Biochemist: What stands out at this site is a phenylalanine on a target helix, turned toward the binder. The target is NADH dehydrogenase (ubiquinone) 1 alpha subcomplex 8 from Blastocystis, perhaps only one domain of it. The binder is a 79-residue minibinder.
Target sequence: MSEEKVDLRSIPTAADLFAFAPIIEEQCSKQNIAFMECKTKCEHPKECLSQAHAVQDCVMDTFTLVKEKCPVEFSAFTKCLDVHNTRLEDCRKTQKKFMACWNKKPEAEEKKE
Starting binder sequence: MSEKYEKEYENLFKEIDDFFDKGPKSIEEVIEFAIEIDKKLKKLMKKTGNRGLTIAVFVDLLLQVSKSGFDVDDVIKKQ

Predicted starting complex, target first:
Amino acid sequence: MSEEKVDLRSIPTAADLFAFAPIIEEQCSKQNIAFMECKTKCEHPKECLSQAHAVQDCVMDTFTLVKEKCPVEFSAFTKCLDVHNTRLEDCRKTQKKFMACWNKKPEAEEKKE
Amino acid sequence: MSEKYEKEYENLFKEIDDFFDKGPKSIEEVIEFAIEIDKKLKKLMKKTGNRGLTIAVFVDLLLQVSKSGFDVDDVIKKQ
Repeated sequence: MSEEKVDLRSIPTAADLFAFAPIIEEQCSKQNIAFMECKTKCEHPKECLSQAHAVQDCVMDTFTLVKEKCPVEFSAFTKCLDVHNTRLEDCRKTQKKFMACWNKKPEAEEKKE
Repeated sequence: MSEKYEKEYENLFKEIDDFFDKGPKSIEEVIEFAIEIDKKLKKLMKKTGNRGLTIAVFVDLLLQVSKSGFDVDDVIKKQ
């Protein structure tokens, strides 16, 4: 019964994916490169199933990390994208706040600035 | 990373939403759509080098295929 909450949090929307795409490359570069190389060289499409699944799994893990580290800023940015039909031009303020949160050093003490 | 390339990725996310909102009726229709999206992503990846956005669109496609009740592996295999 408790598993229902995990399912609700595990599926990113298009707006979510657009919002954390730079972090996907940061966190999943190895899997992304392997998949893109497989797609380029693929004479046997089945051989890229493993790489496609690895990318999807890493993206889902990254989604969890983003929501853990920056839940408020991520939610504000994705809500802006939802309201504005994913037009990033209309959401630069929330985008910058989200990325500033993600790039904040975890070892730094919370400084009052 | 020019703002025009961001709009091209924005448009692909919208194309995927629009396609699945119409409710595709067969795996063949989904596969044909996925092939078109894949061609566009390959071209954009060459223009931009933006692997993060390219992967984001790809994963959105796979998640929406799955949500619509189709087998993601069948879509990947049939490119």
What holds that phenylalanine at the start?

Structural biologist: It is the target's Phe18, and the binder's Glu10, Phe13 and Leu53 all touch it. Keep in mind that the structures and the binding effects alike are computed, not measured, and could be wrong.

Biochemist: Consider Arg51Ile, Gly52Tyr and Ile55Phe, all on binder helix 3. Arg51 pairs with the target's Glu25 and reaches Asn32, Ile33 and Met36. Gly52 sits lightly by Ala21, Ile24 and Glu25, and Ile55 lies against Ile24, Asn32, Phe35 and Val55. Do they raise, lower or preserve binding?

Structural biologist: They lower it, by a large predicted margin, so the starting design remains the working design. The model finds no placement it trusts, so there are no new contacts to read. Crowding is a plausible cause, since tyrosine is far bulkier than glycine.

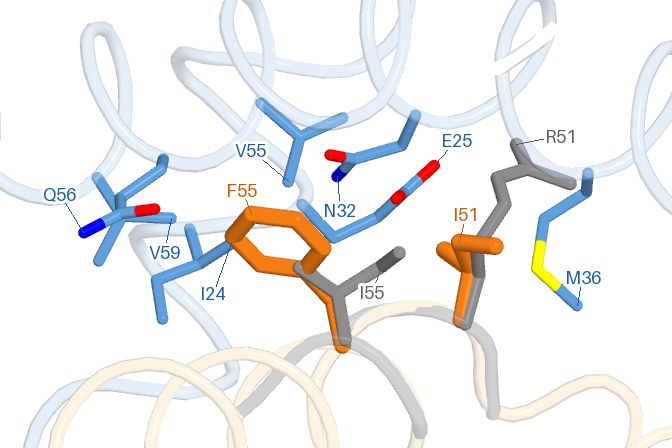
Close-up of Ile55Phe and Arg51Ile laid onto the earlier design's pose, with old side chains gray, new ones orange, and the target's Ile24, Glu25, Asn32, Met36, Val55, Gln56 and Val59 blue. These views use one predicted model apiece and draw its polar contacts as dashes; the text goes by what most predictions agree on, which may be fewer bonds.

Biochemist: What's the binding verdict on Glu6Tyr, Ile55Thr, Ile76Thr and Gln79Glu? On helix 1, Glu6 touches the target's Leu88 and forms a salt bridge with Arg92. Ile76, on helix 4, covers Leu49 and Ala52, and Gln79, at the end of the chain, hydrogen-bonds to Lys39.

Structural biologist: Unfavorable: much weaker predicted binding, and none of the four is kept. Tyr6 still meets Leu88 but has no salt bridge. Thr55 gains a hydrogen bond to Asn32 and loses Phe35, Thr76 only grazes Leu49, and Glu79 holds nothing steadily. The binder's unchanged Lys77 also leaves Leu49. Lost charge pairing and lost greasy contact probably both matter, in unknown shares.

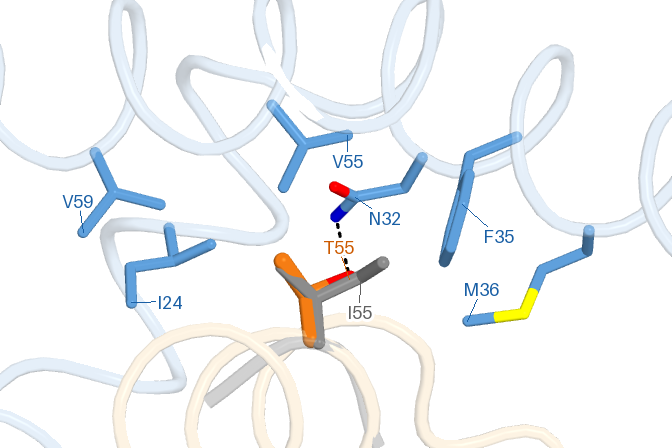
Close-up of Ile55Thr with the target's Ile24, Asn32, Phe35, Met36, Val55 and Val59.

Biochemist: Next, three changes on helix 3: Leu53Gln, Phe58Met and Leu63Met. Leu53 rests on the target's Phe18 and Ala21, Phe58 on Phe35 and Ala52, and Leu63 on Pro12. Do they tend to improve or spoil binding?

Structural biologist: They tend to spoil it, plainly though not drastically, in the predictions. The working design stands. Contacts are not what is missing: Gln53 keeps both its neighbors, Met58 touches Phe35, Met36 and Lys39, and Met63 touches Ile11, Pro12 and Met60. One possible cost is glutamine's polar group set against Phe18.

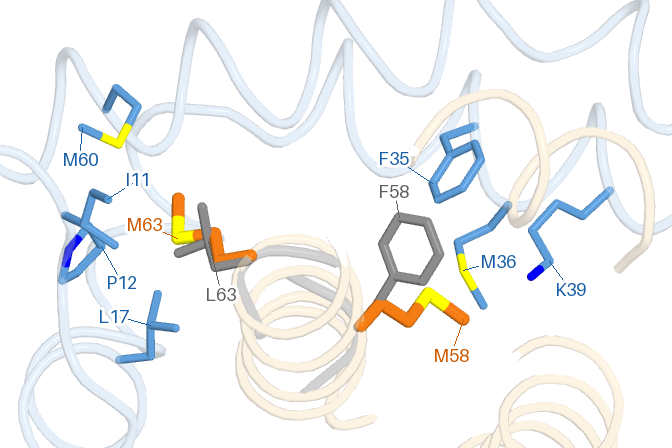
Close-up of Leu63Met and Phe58Met with the target's Ile11, Pro12, Leu17, Phe35, Met36, Lys39 and Met60.

Biochemist: Does the set Phe13Tyr, Asp38Ala and Gly52Gln favour binding or disfavour it? Phe13, on helix 1, nestles among the target's Ala14, Leu17 and Phe18. Asp38, on helix 2, has a salt bridge with Lys39, and Gly52 sits close to Glu25.

Structural biologist: Disfavours it strongly, by prediction, so all three are dropped. The modelled complex is too uncertain to show what the new side chains touch. Alanine certainly cannot pair with Lys39, but that need not be the main fault.

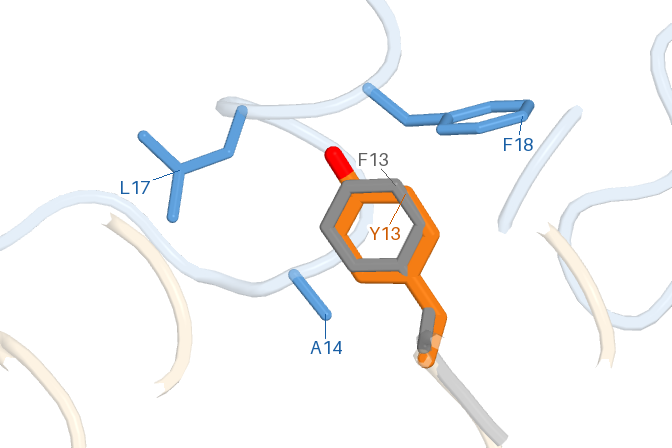
Close-up of Phe13Tyr with the target's Ala14, Leu17 and Phe18.

Biochemist: Consider Met45Trp, Ile55Gln and Gln79Asp. Met45, on helix 2, touches the target's Met36; Ile55 has its four neighbors, and Gln79 its bond to Lys39. Is binding raised, lowered or preserved?

Structural biologist: Lowered, and by a lot, in the modelling; the working design is unchanged. Trp45 still meets Met36, but Gln55 keeps only Asn32 and Asp79 has no lasting partner. Arg51 lets go of Met36, while the backbone of Gly52 gains a hydrogen bond to Glu25. Trading greasy isoleucine for polar glutamine likely contributes.

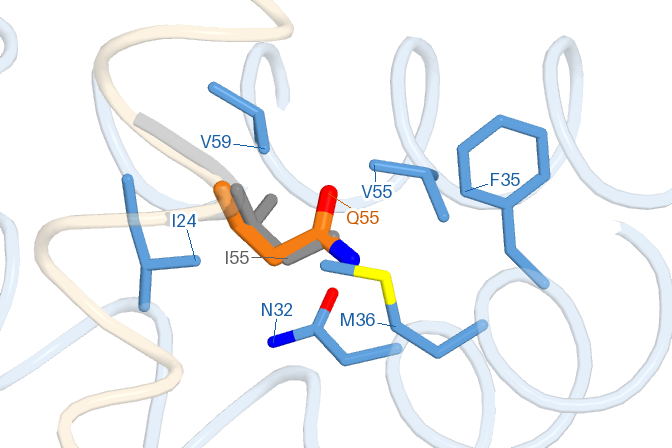
Close-up of Ile55Gln with the target's Ile24, Asn32, Phe35, Met36, Val55 and Val59.

Biochemist: What's the verdict on Glu10Lys, Ile55Ala, Phe58Met and Leu63Met together? Glu10, on helix 1, touches the target's Phe18 and Arg87, and its side chain hydrogen-bonds to the backbone of Leu88. The other three hold their starting contacts.

Structural biologist: Unfavorable: weaker predicted binding, and nothing carries forward. Lys10 moves to the backbone of Asn85 and to Thr86, leaving Phe18. Ala55 only skims its surroundings, Met58 sits on Phe35 and Val55, and Met63 on Ile11, Pro12 and Met60. Lysine's positive charge near Arg87 may be unwelcome.

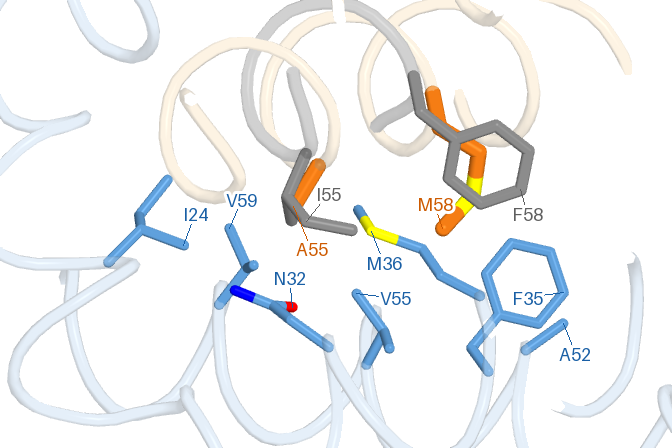
Close-up of Ile55Ala and Phe58Met with the target's Ile24, Asn32, Phe35, Met36, Ala52, Val55 and Val59.

Biochemist: Now Glu3Trp, Glu6Thr and Glu10Asp on helix 1, with Asp38Glu on helix 2. Glu3 lies near the target's like-charged Glu89, Glu6 pairs with Arg92, Glu10 holds the Phe18 and Leu88 region, and Asp38 pairs with Lys39. Does this tend to improve or spoil binding?

Structural biologist: It tends to spoil it badly, the predictions say, and the working design stays. The binder shifts on the target, and Trp3, Thr6 and Asp10 all end without steady contacts. Only Glu38 keeps its salt bridge to Lys39. Threonine and aspartate are shorter than the glutamates they replace, which may explain part of helix 1's lost hold.

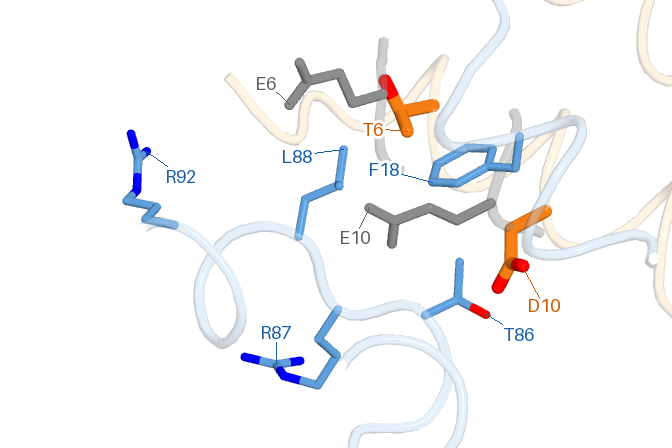
Close-up of Glu10Asp and Glu6Thr with the target's Phe18, Thr86, Arg87, Leu88 and Arg92.

Biochemist: Does Ile55Gln with Asp60Glu and Leu63Ala, all on helix 3, favour binding or disfavour it? Asp60 touches the target's Ala14 and Leu17, Leu63 touches Pro12, and Ile55 is in its greasy pocket.

Structural biologist: Disfavours it, by a plain predicted margin, so none is adopted. Gln55 hydrogen-bonds to Asn32 and touches Met36 and Val55, but not Ile24 or Phe35. Glu60 bonds to the backbone of Ala14 and leaves Leu17, and Ala63 merely brushes Ile11. The smaller alanine plausibly gives up useful contact.

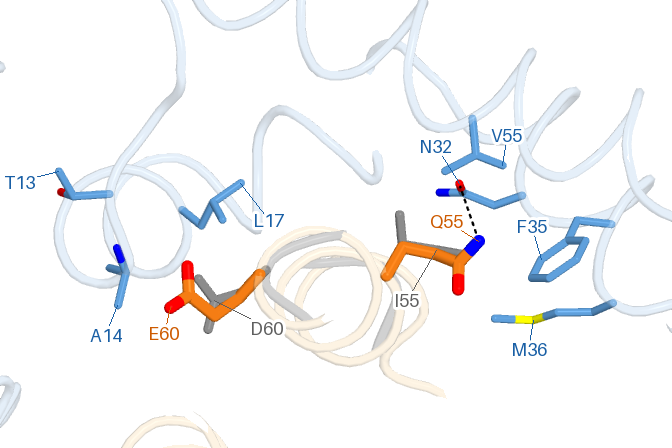
Close-up of Ile55Gln and Asp60Glu with the target's Thr13, Ala14, Leu17, Asn32, Phe35, Met36 and Val55.

Biochemist: Consider Phe13Tyr, Arg51Leu, Ala56Val and Val59Ala. Phe13 fills the space by the target's Ala14, Leu17 and Phe18; Arg51 pairs with Glu25. On the same helix as Arg51, Ala56 touches Leu17, and Val59 touches Leu17 and the target's own Val59. Raise, lower or preserve?

Structural biologist: Lower, with a large predicted drop; the working design remains. The model does not settle on a credible arrangement, so the contacts cannot explain the loss or divide the blame among the four.

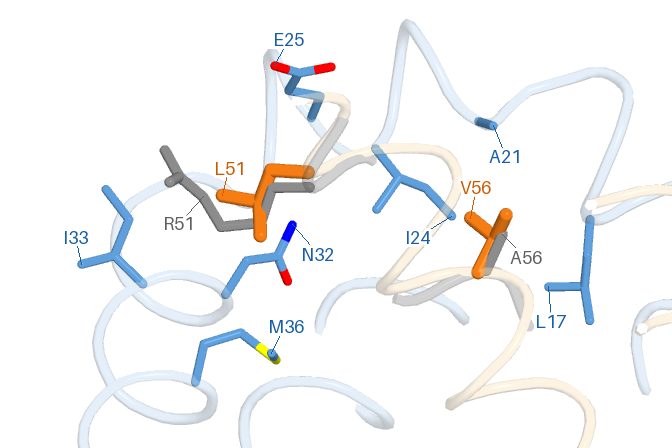
Close-up of Arg51Leu and Ala56Val with the target's Leu17, Ala21, Ile24, Glu25, Asn32, Ile33 and Met36.

Biochemist: What's the binding verdict on Glu3Asp, Lys14Glu and Gly52Asp? Glu3 is near the target's Glu89, Lys14 on helix 1 grazes Asn85 and Thr86, and Gly52 is beside Glu25.

Structural biologist: Unfavorable: weaker binding is predicted, and the changes are set aside. Asp3 and Glu14 have no steady partners. Asp52 presses on Ala21, Pro22 and Glu25, while Leu53 loses Ala21 and Ile55 loses Ile24. Putting aspartate beside Glu25 brings two negative charges together, a likely penalty.

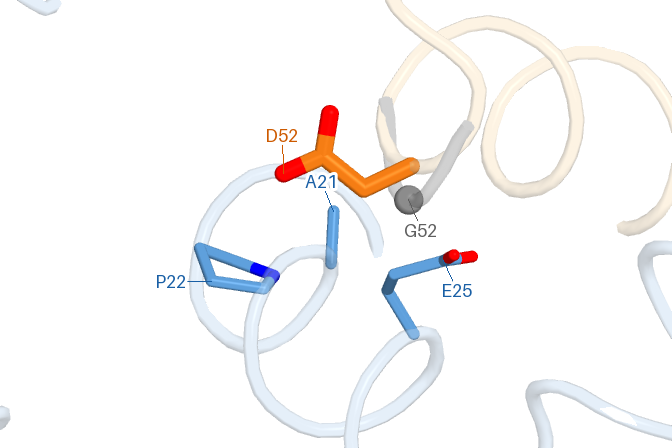
Close-up of Gly52Asp with the target's Ala21, Pro22 and Glu25.

Biochemist: Then Phe13Arg and Lys14Glu on helix 1, with Ala56Lys on helix 3. Phe13 sits among the target's Ala14, Leu17 and Phe18, Lys14 is at the edge by Asn85 and Thr86, and Ala56 faces Leu17. Do they improve or spoil binding?

Structural biologist: They tend to spoil it severely, on the computed ranking, and the starting design is still the one to build on. No reliable placement emerges. Charged arginine and lysine are poor matches for greasy surroundings, which may be why.

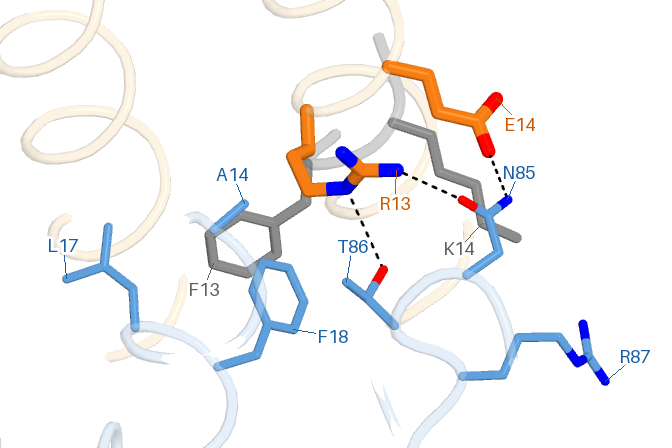
Close-up of Phe13Arg and Lys14Glu with the target's Ala14, Leu17, Phe18, Asn85, Thr86 and Arg87.

Biochemist: Does Glu10Leu, with Met45Ala and Asp60His, favour binding or disfavour it? Glu10 touches the target's Phe18 and Arg87 and bonds to the backbone of Leu88. Met45 touches Met36, and Asp60 touches Ala14 and Leu17.

Structural biologist: Favours it, by a plain predicted margin. All three changes carry forward into a new working design. Leu10 keeps Phe18 but gives up the hydrogen bond, Ala45 barely reaches Met36, and His60 keeps both its neighbors. Elsewhere, Glu6 now touches Phe18, Phe58 touches Val55, and the binder's Val59 touches Gln56. Greasy leucine probably suits Phe18 better than a charge does, though the three changes are not separated.

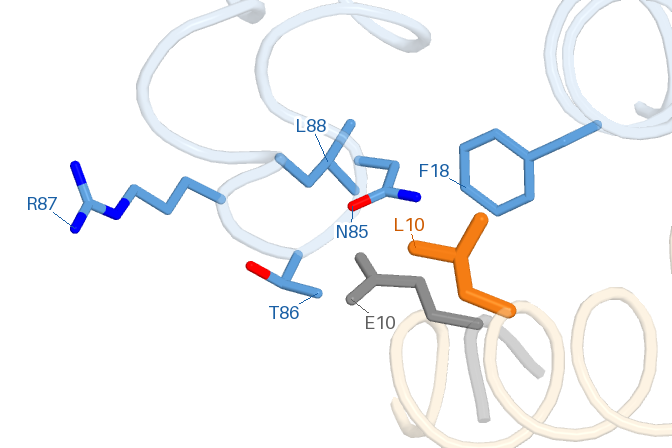
Close-up of Glu10Leu with the target's Phe18, Asn85, Thr86, Arg87 and Leu88.

Biochemist: From that design, consider Glu6Ile, Ile55Gln and Asp73Asn. Glu6 touches the target's Phe18 and Leu88 and pairs with Arg92. Asp73, on helix 4, touches Leu49 and hydrogen-bonds to His53. Ile55 keeps its original neighbors. Does binding rise, fall or hold?

Structural biologist: It falls, plainly, in the predictions, so Leu10, Ala45 and His60 stay and these three do not. Ile6 keeps only Phe18. Gln55 bonds to the backbone of Cys28 but loses Phe35, and Asn73 retains both contacts. Gly52's backbone gains a bond to Glu25, while Thr54 leaves Met36. An uncharged isoleucine cannot replace the salt bridge to Arg92, a likely part of the loss.

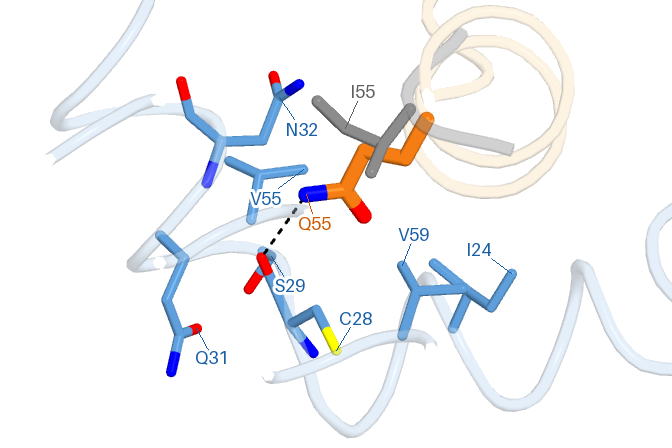
Close-up of Ile55Gln with the target's Ile24, Cys28, Ser29, Gln31, Asn32, Val55 and Val59.

Biochemist: What's the verdict on Tyr9Phe, Leu10Gln, Ile76Leu and Gln79Asn? Tyr9, on helix 1, has no steady target contact. Leu10 lies on the target's Phe18, Ile76 on Leu49 and Ala52, and Gln79 is just within reach of Lys39.

Structural biologist: Unfavorable: weaker predicted binding, with no change to the working design. Gln10 keeps Phe18 and adds Thr86, including a hydrogen bond to its backbone. The other three positions keep much the same surroundings. The contact list therefore doesn't explain the drop, though a polar side chain against Phe18 may be one cost.

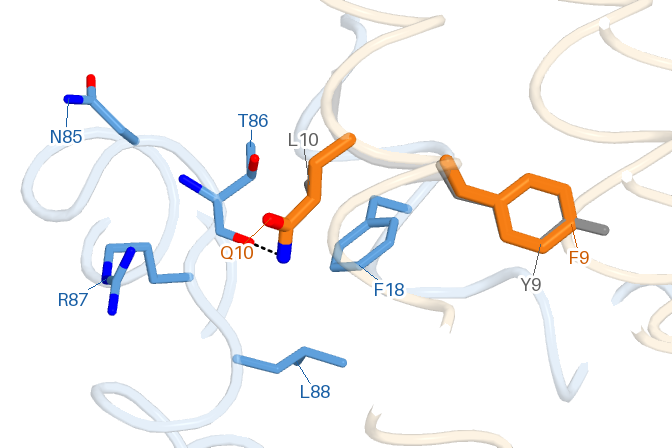
Close-up of Leu10Gln and Tyr9Phe with the target's Phe18, Asn85, Thr86, Arg87 and Leu88.

Biochemist: Three more on helix 3: Gly52Gln, Leu53Ile and His60Arg. Gly52 lies lightly by the target's Glu25, Leu53 touches Phe18 and Ala21, and His60 touches Ala14 and Leu17. Do they tend to improve binding or spoil it?

Structural biologist: Spoil it, and heavily, by prediction; the working design holds. Gln52 touches Ala21 and Glu25, Ile53 loses Ala21, and Arg60 bonds to the backbone of Pro12 while leaving Ala14. Several neighbors gain contacts, yet Glu6 loses both Leu88 and its salt bridge to Arg92. Extra bulk at position 52 might disturb the fit, but that is not isolated.

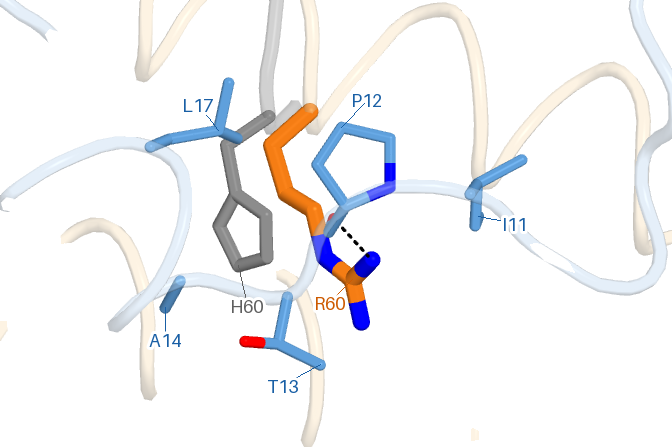
Close-up of His60Arg with the target's Ile11, Pro12, Thr13, Ala14 and Leu17.

Biochemist: Does the group Glu6Trp, Phe13Tyr, Val72Ile and Ile76Met favour binding? Glu6 pairs with the target's Arg92, Phe13 fills its greasy niche, Val72 on helix 4 touches nothing steadily, and Ile76 covers Leu49 and Ala52.

Structural biologist: It disfavours it, with a large predicted loss, and is not taken up. Trp6 touches Phe18 and Leu88 and bonds to the backbone of Thr86, but has no salt bridge. Tyr13 keeps all its neighbors, Ile72 grazes Gln56, and Met76 loses Ala52. Tyr9, Leu10 and Gln79 gain contacts, and Phe58 loses Val55. The missing charge pair with Arg92 is a reasonable suspect.

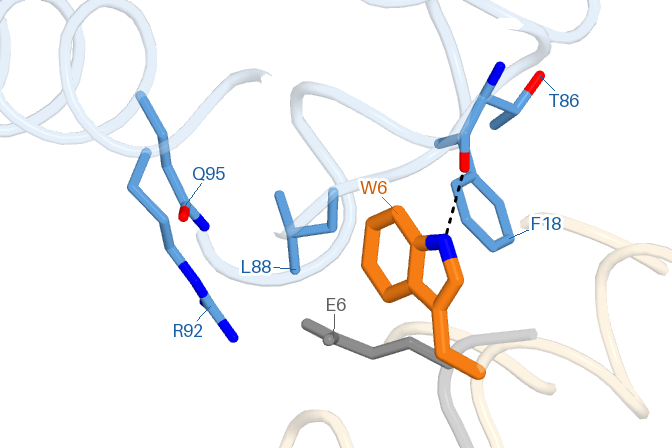
Close-up of Glu6Trp with the target's Phe18, Thr86, Leu88, Arg92 and Gln95.

Biochemist: Consider Asn50Tyr, Phe58Trp, His60Ile and Lys67Met. Asn50, in a loop, and Lys67, on helix 3, have no steady target contact. Phe58 touches the target's Phe35, Ala52 and Val55, and His60 touches Ala14 and Leu17. Raise, lower or preserve?

Structural biologist: Lower, by a wide predicted margin, so the working design stays put. The binder's position is not confidently modelled, leaving no contacts to interpret. Tryptophan's greater size at position 58 could be a problem, but nothing singles it out.

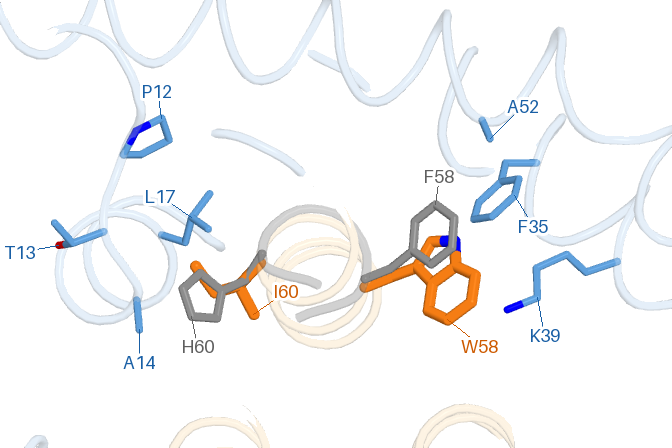
Close-up of His60Ile and Phe58Trp with the target's Pro12, Thr13, Ala14, Leu17, Phe35, Lys39 and Ala52.

Biochemist: What's the binding verdict on Lys7Tyr, Arg51Glu, Ser68Ala and Lys77Met? Lys7, on helix 1, grazes the target's Thr86. Arg51 now touches Asn32, Ile33 and Met36, Ser68 on helix 3 touches nothing steadily, and Lys77 on helix 4 skims Pro45.

Structural biologist: Favorable: plainly stronger predicted binding, and all four join the working design. Tyr7 touches Leu88 and bonds to its backbone, and Met77 lies on Lys46 and Leu49. Glu51 hydrogen-bonds to Ser29 and Asn32 despite sitting near like-charged Glu25, and Gly52's backbone bonds to Glu25 too. Ala68 still touches nothing. There are losses as well: Thr54 leaves Met36, and Ile55 leaves Phe35 and Val55. The new contacts from Tyr7 and Met77 probably help, but the four are not separated.

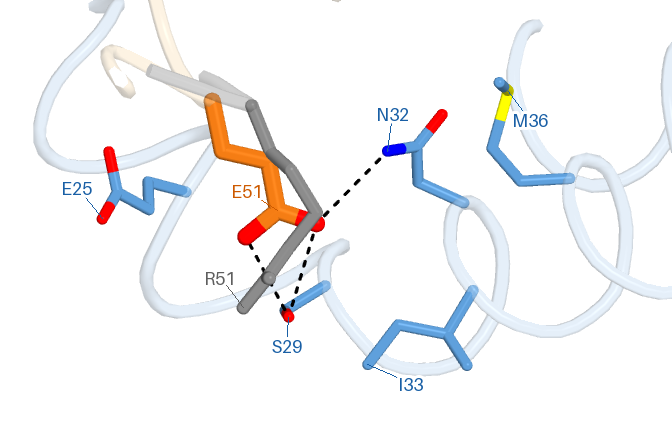
Close-up of Arg51Glu with the target's Glu25, Ser29, Asn32, Ile33 and Met36.

Biochemist: So where does that leave the best design?

Structural biologist: It is this last one, carrying Lys7Tyr, Glu10Leu, Met45Ala, Arg51Glu, Asp60His, Ser68Ala and Lys77Met. Its predicted binding is far stronger than the starting design's, and its interface is modelled with confidence.
Final binder sequence: MSEKYEYEYLNLFKEIDDFFDKGPKSIEEVIEFAIEIDKKLKKLAKKTGNEGLTIAVFVHLLLQVSKAGFDVDDVIMKQ

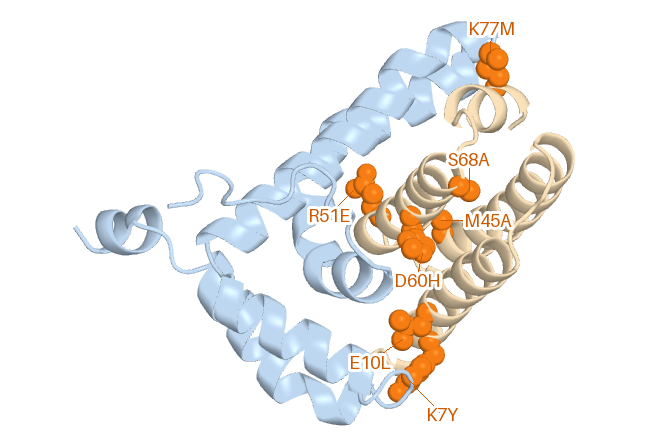
The whole final complex, with the target pale blue, the binder pale orange, and the side chains that differ from the start shown as orange spheres.

Biochemist: What does this target want from a binder?

Structural biologist: The predictions favor a greasy core around Phe18. Phe13 and Leu53 belong there, and leucine at position 10 came in with a gain, whereas sets with lysine, aspartate or glutamine there lost. Tyrosine or arginine at 13 also appeared only in losing sets. Further along helix 3, keep Ile55, Phe58 and Leu63 against the target's greasy patches; every set that replaced any of them fell.

Biochemist: And the polar positions?

Structural biologist: Keep Glu6 for Arg92: tyrosine, threonine, isoleucine and tryptophan all arrived in losing sets. Asp73, which bonds to His53, is worth keeping, though asparagine made the same contacts. Leave Gly52 small, since tyrosine, glutamine and aspartate each came with a loss. Position 51 is subtler: glutamate came with a gain and isoleucine and leucine with losses, so a polar partner for Ser29 and Asn32 looks better than a greasy one. At 60, histidine is the favored choice so far.

Biochemist: And at the edges?

Structural biologist: Tyrosine at 7 by Leu88 and methionine at 77 by Leu49 look useful, and Ile76 is best left alone. Avoid bulk at 52, charge in the greasy core, and trusting contact counts alone, because some losing sets kept or gained contacts. Since the changes always came in groups, these are leanings for each position, not proofs.